The target is a DUF4351 domain-containing protein from Cyanophyceae.

Target sequence: MRLTPLYQQDKEQVRQEGRQEGRQEGIKQGERLVVENLLQVRFGSLDNELQAIIEQILALPPAEFTPLLMQLSREELIARFSRNRDK

Starting antibody Fv (VH and VL, each numbered sequentially): VH: EVQLVQSGAEVKKPGESLKISCKGSGYGFLWGPIGWVRQMPGKGLEWMGLIDILFNETEYSPSFQGQVTISADKSITTAYLQWSSLKASDTAMYYCARDSLLHHGVLESWGQGTLVTVSS VL: DIVMTQTPLSSPVTLGQPASISCRSSQSLLNSKGKNDLSWLQQRPGQPPRLLIYEASNRASGVPDRFSGSGAGTDFTLKISRVEAEDVGVYYCMQTHRVPSTFGGGTKVEIK

Folding the sequences together gives this model.
Amino acid sequence: MRLTPLYQQDKEQVRQEGRQEGRQEGIKQGERLVVENLLQVRFGSLDNELQAIIEQILALPPAEFTPLLMQLSREELIARFSRNRDK
Amino acid sequence: EVQLVQSGAEVKKPGESLKISCKGSGYGFLWGPIGWVRQMPGKGLEWMGLIDILFNETEYSPSFQGQVTISADKSITTAYLQWSSLKASDTAMYYCARDSLLHHGVLESWGQGTLVTVSS
Amino acid sequence: DIVMTQTPLSSPVTLGQPASISCRSSQSLLNSKGKNDLSWLQQRPGQPPRLLIYEASNRASGVPDRFSGSGAGTDFTLKISRVEAEDVGVYYCMQTHRVPSTFGGGTKVEIK
Repeated sequence: MRLTPLYQQDKEQVRQEGRQEGRQEGIKQGERLVVENLLQVRFGSLDNELQAIIEQILALPPAEFTPLLMQLSREELIARFSRNRDK
Repeated sequence: EVQLVQSGAEVKKPGESLKISCKGSGYGFLWGPIGWVRQMPGKGLEWMGLIDILFNETEYSPSFQGQVTISADKSITTAYLQWSSLKASDTAMYYCARDSLLHHGVLESWGQGTLVTVSS
Repeated sequence: DIVMTQTPLSSPVTLGQPASISCRSSQSLLNSKGKNDLSWLQQRPGQPPRLLIYEASNRASGVPDRFSGSGAGTDFTLKISRVEAEDVGVYYCMQTHRVPSTFGGGTKVEIK
């Protein structure tokens, strides 16, 4: 018995969803690398306090987190993104 | 340095709606939450609430909860204070102020104020 | 809510003389970092408020050093060492320890 056209449509939809998920993961991995390196360059190390805010930084689109990463002090970055965690 | 520019004075009648604005210079993402403060004619200051534009999070004084709406538009770095139905008792000067990045609740910079007059 | 009580309500001062304003909170303003969540604001006639002092004793940027803040816990003082004509206005203490933030009733400083 041949697979129905609906089964073939479901298979293509899963494949398309898998490609989109892989692309989004790759984009976020790239953003993480840039954020980590920028913090290292700006502050000399990627210590526990800075590592703790990376996920909150990455929750924002690059257009929003980039100005913060470029212009805020170490203490300001920690305060800005730790505030959200304490809610 | 962040400059806060508020919308102009308003003269309204009871029952009308109103939305006043507070626009920050530069990237609003670089400054802390925006607070709203009321000063009734000849009276002191009252904290109304705040919005963190970056995270779209609001806090209201219990005295103002349900009486006004605090909102923002990140794309134009603007915070808003809004009434659905104004009362004569809403006649006051309304200030926006920038909350400190490092010192939660400290109002570092203030807008010029928006005078709202509600009368028949 | 934390009640903020300012004294005096009015402080007429001879030009060049000191002024002292007291603020008392109904609860301690000391936070977990050992800082007092108390600010002082100045409002000149016809102008918006201006931050003078934060964390009880730190002067904000651009504030002259004739303004000083002191105190801890529930008792705080703003001093102007030598009052100038531009210092006329109303001064408010403000707590930021608990939501809602609250203000003292204000102290009017005027030249007599």

Every structure and every effect on binding described here comes from computation rather than experiment.

## Candidate 1

VH receives aspartate in place of Trp31, which makes a backbone hydrogen bond to target Arg80, and glutamine in place of Leu101, which rests against target Glu76. The variant shows greatly reduced predicted binding and is discarded. It cannot be placed reliably on the target; losing two hydrophobic side chains is a plausible cause.

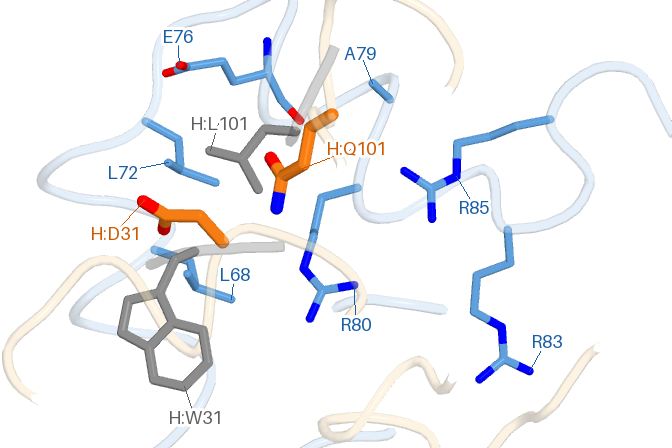
VH Asp31 and Gln101 near target Leu68, Leu72, Glu76 and Arg80, with old side chains gray, new ones orange and target residues blue. The close-ups each come from a single predicted structure, whose polar contacts are dashed; the discussion ignores those that don't recur across predictions.

## Candidate 2

VH takes glutamate in place of Phe55 and valine in place of Leu101, which contact target Phe81 and Glu76, respectively. The modelled interface binds about as well, and the parent sequence stays. Glu55 forms a salt bridge with target Arg80, perhaps offsetting the lost aromatic contact. Val101 still meets target Glu76 and adds a backbone hydrogen bond to Arg83.

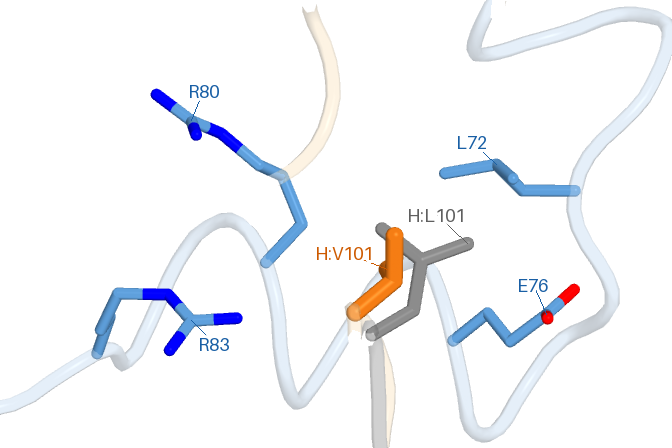
Valine in place of VH Leu101, with target Leu72, Glu76, Arg80 and Arg83.

## Candidate 3

VH carries tyrosine in place of Phe29, which grazes target Pro67 and Leu68, and lysine in place of Leu102, which lies against target Glu75 and Glu76. The variant loses predicted affinity and is dropped. Its placement is uncertain, but leucine's packing may suit these glutamates better than an opposite charge does.

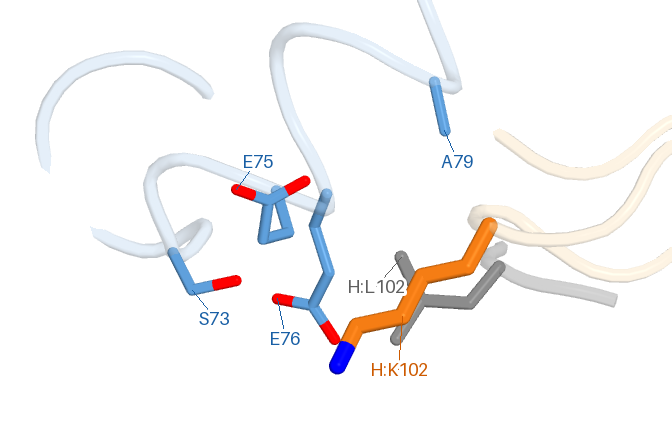
Lysine in place of VH Leu102, with target Glu75 and Glu76.

## Candidate 4

The mutations are glutamate in place of VH Asp99 and valine in place of VL Thr96, neither of which touches the target consistently. The variant shows improved predicted binding and becomes the parent sequence. Val96 makes a backbone hydrogen bond to target Lys87, which may contribute, while Glu99 has no lasting contact.

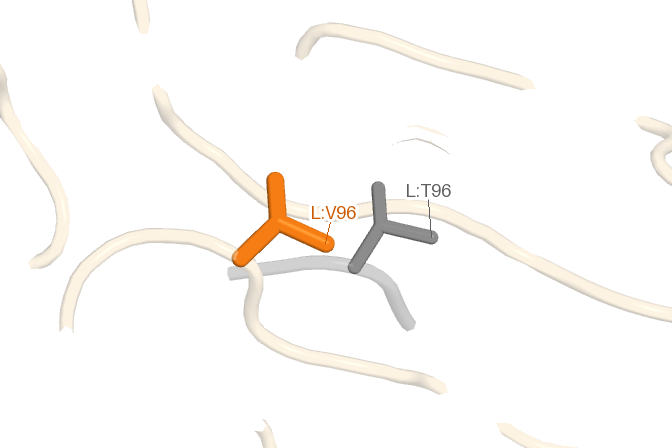
Valine in place of VL Thr96, with no target residue near enough to draw.

## Candidate 5

VH receives tyrosine in place of Gly32, which brushes target Arg80, and aspartate in place of Asn56, which has no stable contact. The interface is predicted to bind better, and both mutations are kept. Neither new residue engages the target steadily, so the benefit may come from a shift in the binder's position. VH Pro33 gains contact with target Arg83 and VH Leu54 with target Leu68 and Phe81, while VH Lys74 loses its packing against target Glu64.

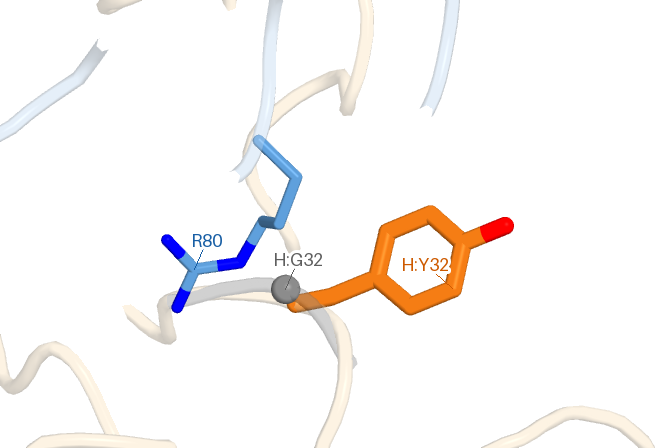
Tyrosine in place of VH Gly32, with target Arg80.

## Candidate 6

VL takes leucine in place of Val99 and tyrosine in place of Ser101, both without persistent target contacts. The variant roughly keeps its predicted affinity and is not adopted. Leu99 leans on target Arg85 and Tyr101 hydrogen-bonds to it. The binder shifts, however, and the gains may be cancelled by losses, including the hydrogen bond from VH Glu57 to target Asn84 and the salt bridge from VH Glu59 to target Lys87.

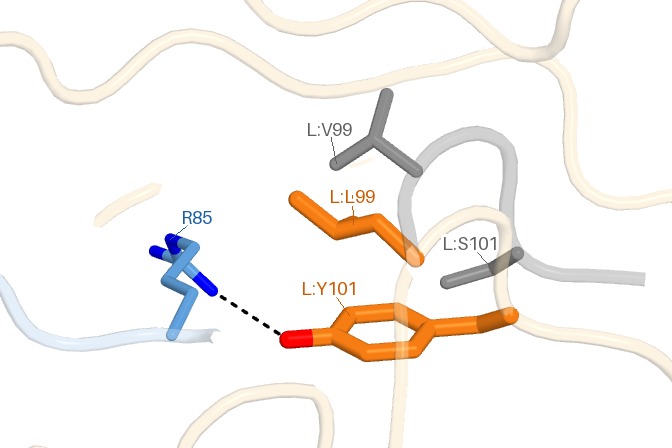
The new VL Leu99 and Tyr101, with target Arg85.

## Candidate 7

VH carries glutamate in place of Leu50, threonine in place of Phe55, phenylalanine in place of Glu59 and tryptophan in place of Leu101. Leu50 grazes target Arg83, Phe55 covers target Leu60 and Phe81, Glu59 pairs with target Lys87, and Leu101 sits among target Leu72, Glu76 and Arg80. The variant shows sharply reduced predicted binding and is discarded. No dependable pose emerges; lost packing, a lost salt bridge and tryptophan's bulk could each contribute.

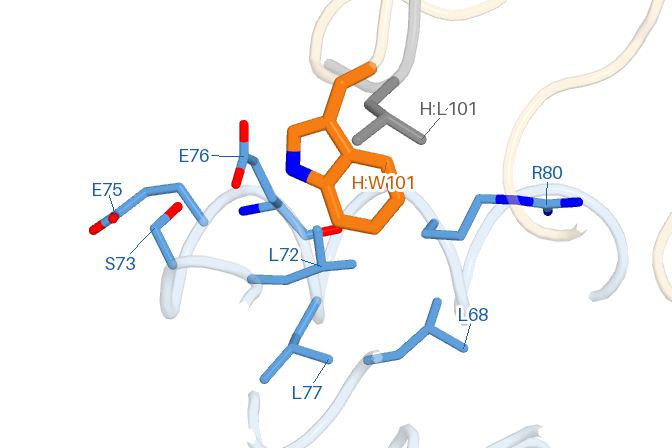
Tryptophan in place of VH Leu101, overlaid on the parent pose with target Leu72, Glu76 and Arg80.

## Candidate 8

VH receives leucine in place of Asp52, which forms salt bridges with target Arg80 and Arg83, and isoleucine in place of Leu54, which nestles among target Leu60, Leu68, Arg80 and Phe81. The modelled interface binds far worse, so the parent sequence stands. The pose is unresolved. Removing the arginines' acidic partner is a likely cause, though isoleucine's branching may also fit poorly.

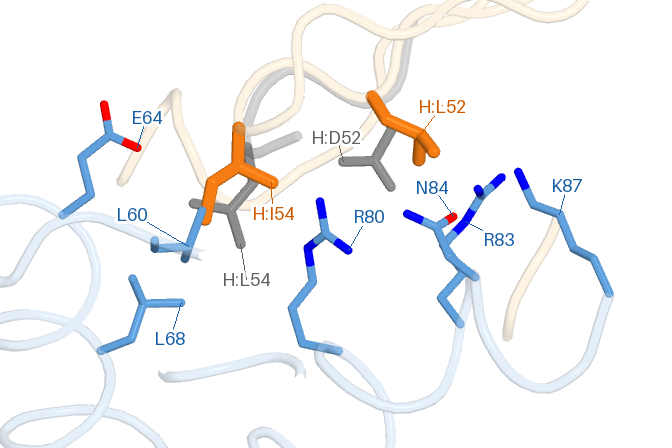
The new VH Leu52 and Ile54, overlaid on the parent pose with target Leu60, Leu68, Arg80 and Arg83.

## Candidate 9

VH takes aspartate in place of Glu99, by now salt-bridged to target Arg83, and tyrosine in place of His104, which touches that arginine and hydrogen-bonds to the backbone of target Ala79. The variant loses predicted affinity and is dropped. Asp99 makes no steady contact, perhaps being too short to reach. The binder shifts, Tyr104 meets target Arg85, and the bonds to target Asn84 and Lys87 disappear.

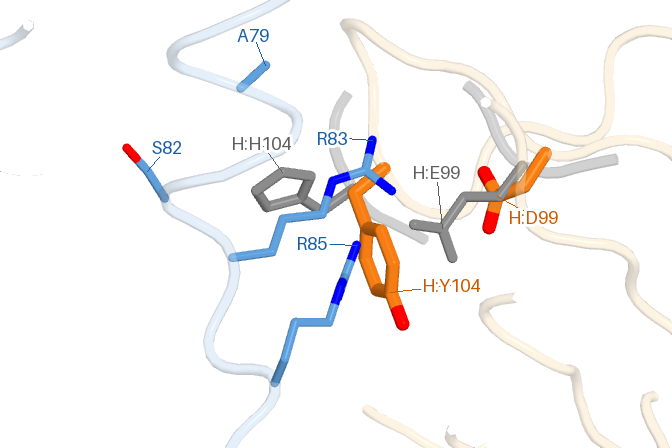
The new VH Asp99 and Tyr104, with target Ala79, Arg83 and Arg85.

## Candidate 10

VH carries aspartate in place of both Phe55, which contacts target Leu60 and Phe81, and Leu102, which contacts target Glu75 and Glu76. The variant shows much weaker predicted binding and is rejected. No reliable placement is found. Since candidate 2 tolerates an acid at 55, repulsion between Asp102 and the target glutamates is perhaps the likelier cause.

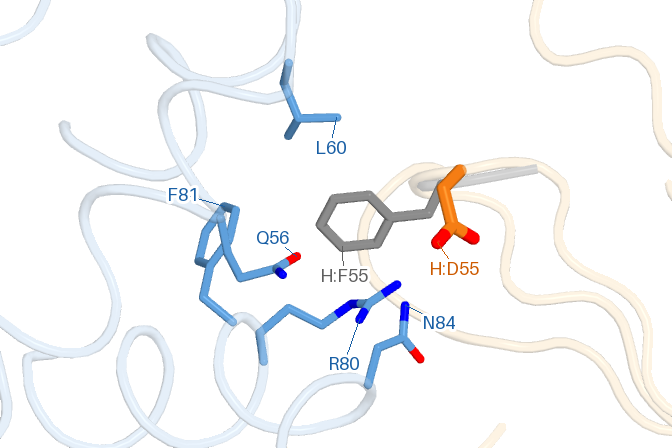
Aspartate in place of VH Phe55, overlaid on the parent pose with target Leu60, Arg80 and Phe81.

## Candidate 11

VH receives isoleucine in place of Leu30, which rests on target Glu64, and tyrosine in place of His104, the partner of target Ala79 and Arg83. The interface is predicted to bind worse, and neither mutation is kept. Ile30 has no stable contact, Tyr104 lies against target Arg83 and Asn84, and the bonds to target Ala79, Asn84 and Lys87 are lost. Together with candidate 9, this suggests that tyrosine fits poorly at 104, although it is never tested alone.

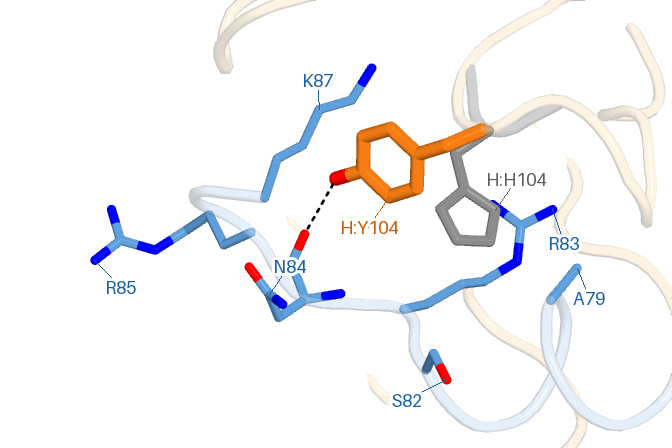
Tyrosine in place of VH His104, with target Ala79, Arg83 and Asn84.

## Candidate 12

VH takes tyrosine in place of Leu50, which skims target Arg83, and aspartate in place of Leu54, which contacts target Leu60, Leu68, Arg80 and Phe81. The variant suffers a large loss of predicted affinity and is discarded. Its pose is uncertain, but burying a charge in this mostly hydrophobic patch is probably costly, and Tyr50 may add crowding.

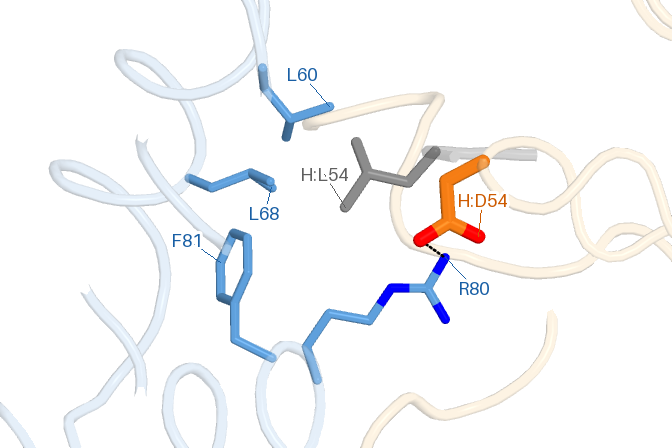
Aspartate in place of VH Leu54, with target Leu60, Leu68, Arg80 and Phe81.

## Candidate 13

VH carries valine in place of Leu50, isoleucine in place of both Leu54 and Glu99, and glutamate in place of His104. Leu54 occupies the target's hydrophobic patch, and the other three meet target Arg83, Leu50 only lightly. The variant shows greatly reduced predicted binding and is set aside. It has no trustworthy pose. The lost Glu99 salt bridge and the altered shape at 54 are possible, unseparated causes.

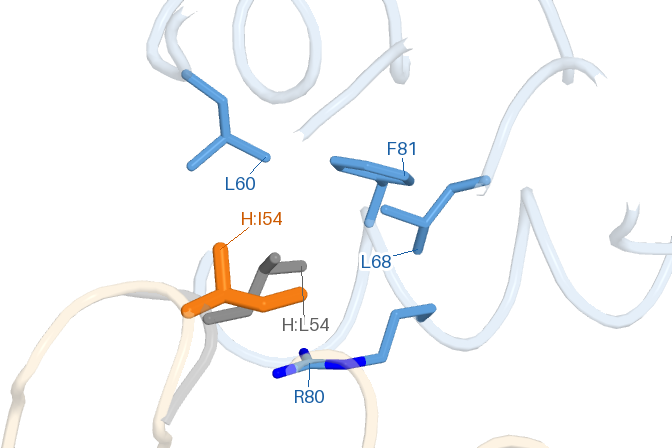
Isoleucine in place of VH Leu54, overlaid on the parent pose with target Leu60, Leu68, Arg80 and Phe81.

## Candidate 14

VH receives lysine in place of Gly28 and isoleucine in place of both Pro33 and Leu101, while VL receives leucine in place of Val99. Pro33 touches target Arg83, Leu101 touches target Leu72, Glu76 and Arg80, and the others lack steady contacts. The modelled interface binds better, and all four mutations enter the parent sequence. Both isoleucines press against target Arg80, with Ile101 retaining target Glu76. Lys28 only grazes target Gln71, and Leu99 makes no lasting contact. Closer packing around Arg80 may explain the gain, but no single mutation can be credited.

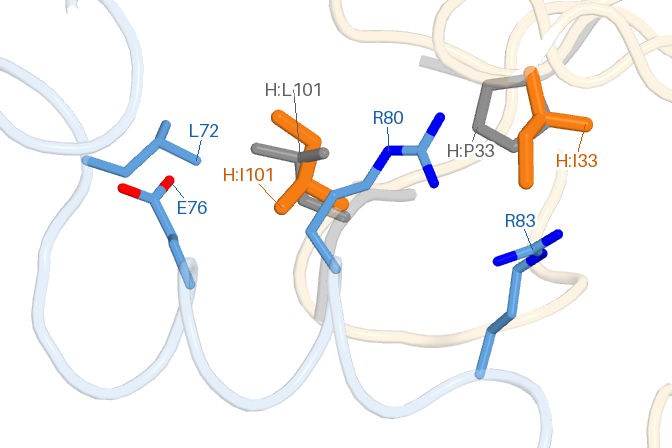
The new VH Ile33 and Ile101, with target Leu72, Glu76, Arg80 and Arg83.

## Candidate 15

VH takes valine in place of Ile33, which contacts target Arg80, and glycine in place of His104, which contacts target Ala79 and Arg83. The variant gains predicted affinity, and both mutations are kept. Val33 settles against target Arg83, while Gly104 has no stable contact. Elsewhere, VH Glu57 regains its hydrogen bond to target Asn84, VH Ile101 reaches target Leu72, and VL Lys33 forms a salt bridge with target Glu49. The smaller residues may let neighboring loops approach more closely.

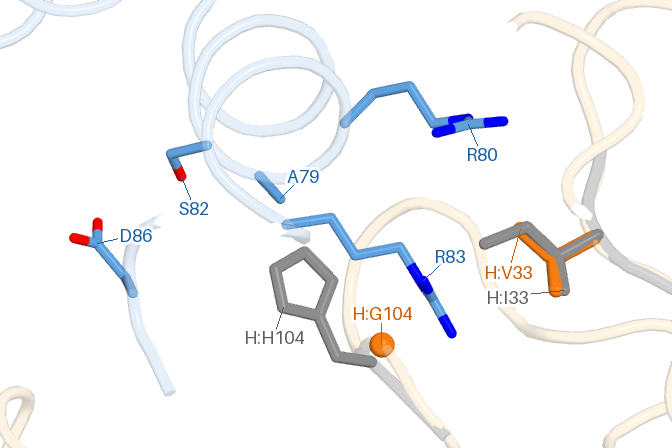
The new VH Val33 and Gly104, with target Ala79, Arg80 and Arg83.

## Final design and target preferences

Candidate 15 is the best design overall, with a confidently modelled interface and far better predicted binding than the start.

Final sequence: VH: EVQLVQSGAEVKKPGESLKISCKGSGYKFLWYVIGWVRQMPGKGLEWMGLIDILFDETEYSPSFQGQVTISADKSITTAYLQWSSLKASDTAMYYCARESILHGGVLESWGQGTLVTVSS VL: DIVMTQTPLSSPVTLGQPASISCRSSQSLLNSKGKNDLSWLQQRPGQPPRLLIYEASNRASGVPDRFSGSGAGTDFTLKISRVEAEDVGVYYCMQVHRLPSTFGGGTKVEIK

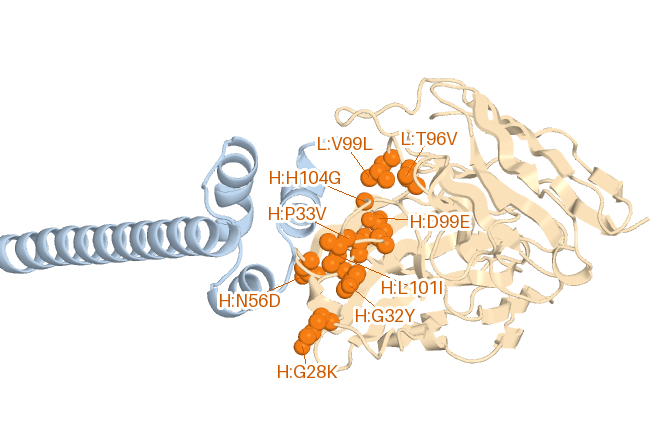
The final complex, with the target pale blue, the binder pale orange and side chains that differ from the start as orange spheres.

The predictions favor hydrophobic coverage of the target's helices. VH Trp31 spans target Pro67, Leu68, Gln71 and Leu72, while VH Leu54 and Phe55 cover target Leu60 and Phe81. Medium-sized aliphatic residues at VH 101 and 102 suit the surface around target Glu76. The predictions also favor acidic partners for the target's arginines: VH Asp52 for Arg80 and the longer VH Glu99 for Arg83. VH Glu57 and VL Lys33 add polar contacts, and valine at VH 33 is favored together with glycine at 104.

Because every candidate combines mutations, the changes to avoid are inferences. In VH, the predictions argue against aspartate at 31 or 54, isoleucine at 54, either charge at 102, glutamine or tryptophan at 101, tyrosine at 104, and removal of the acid at 52 or 99.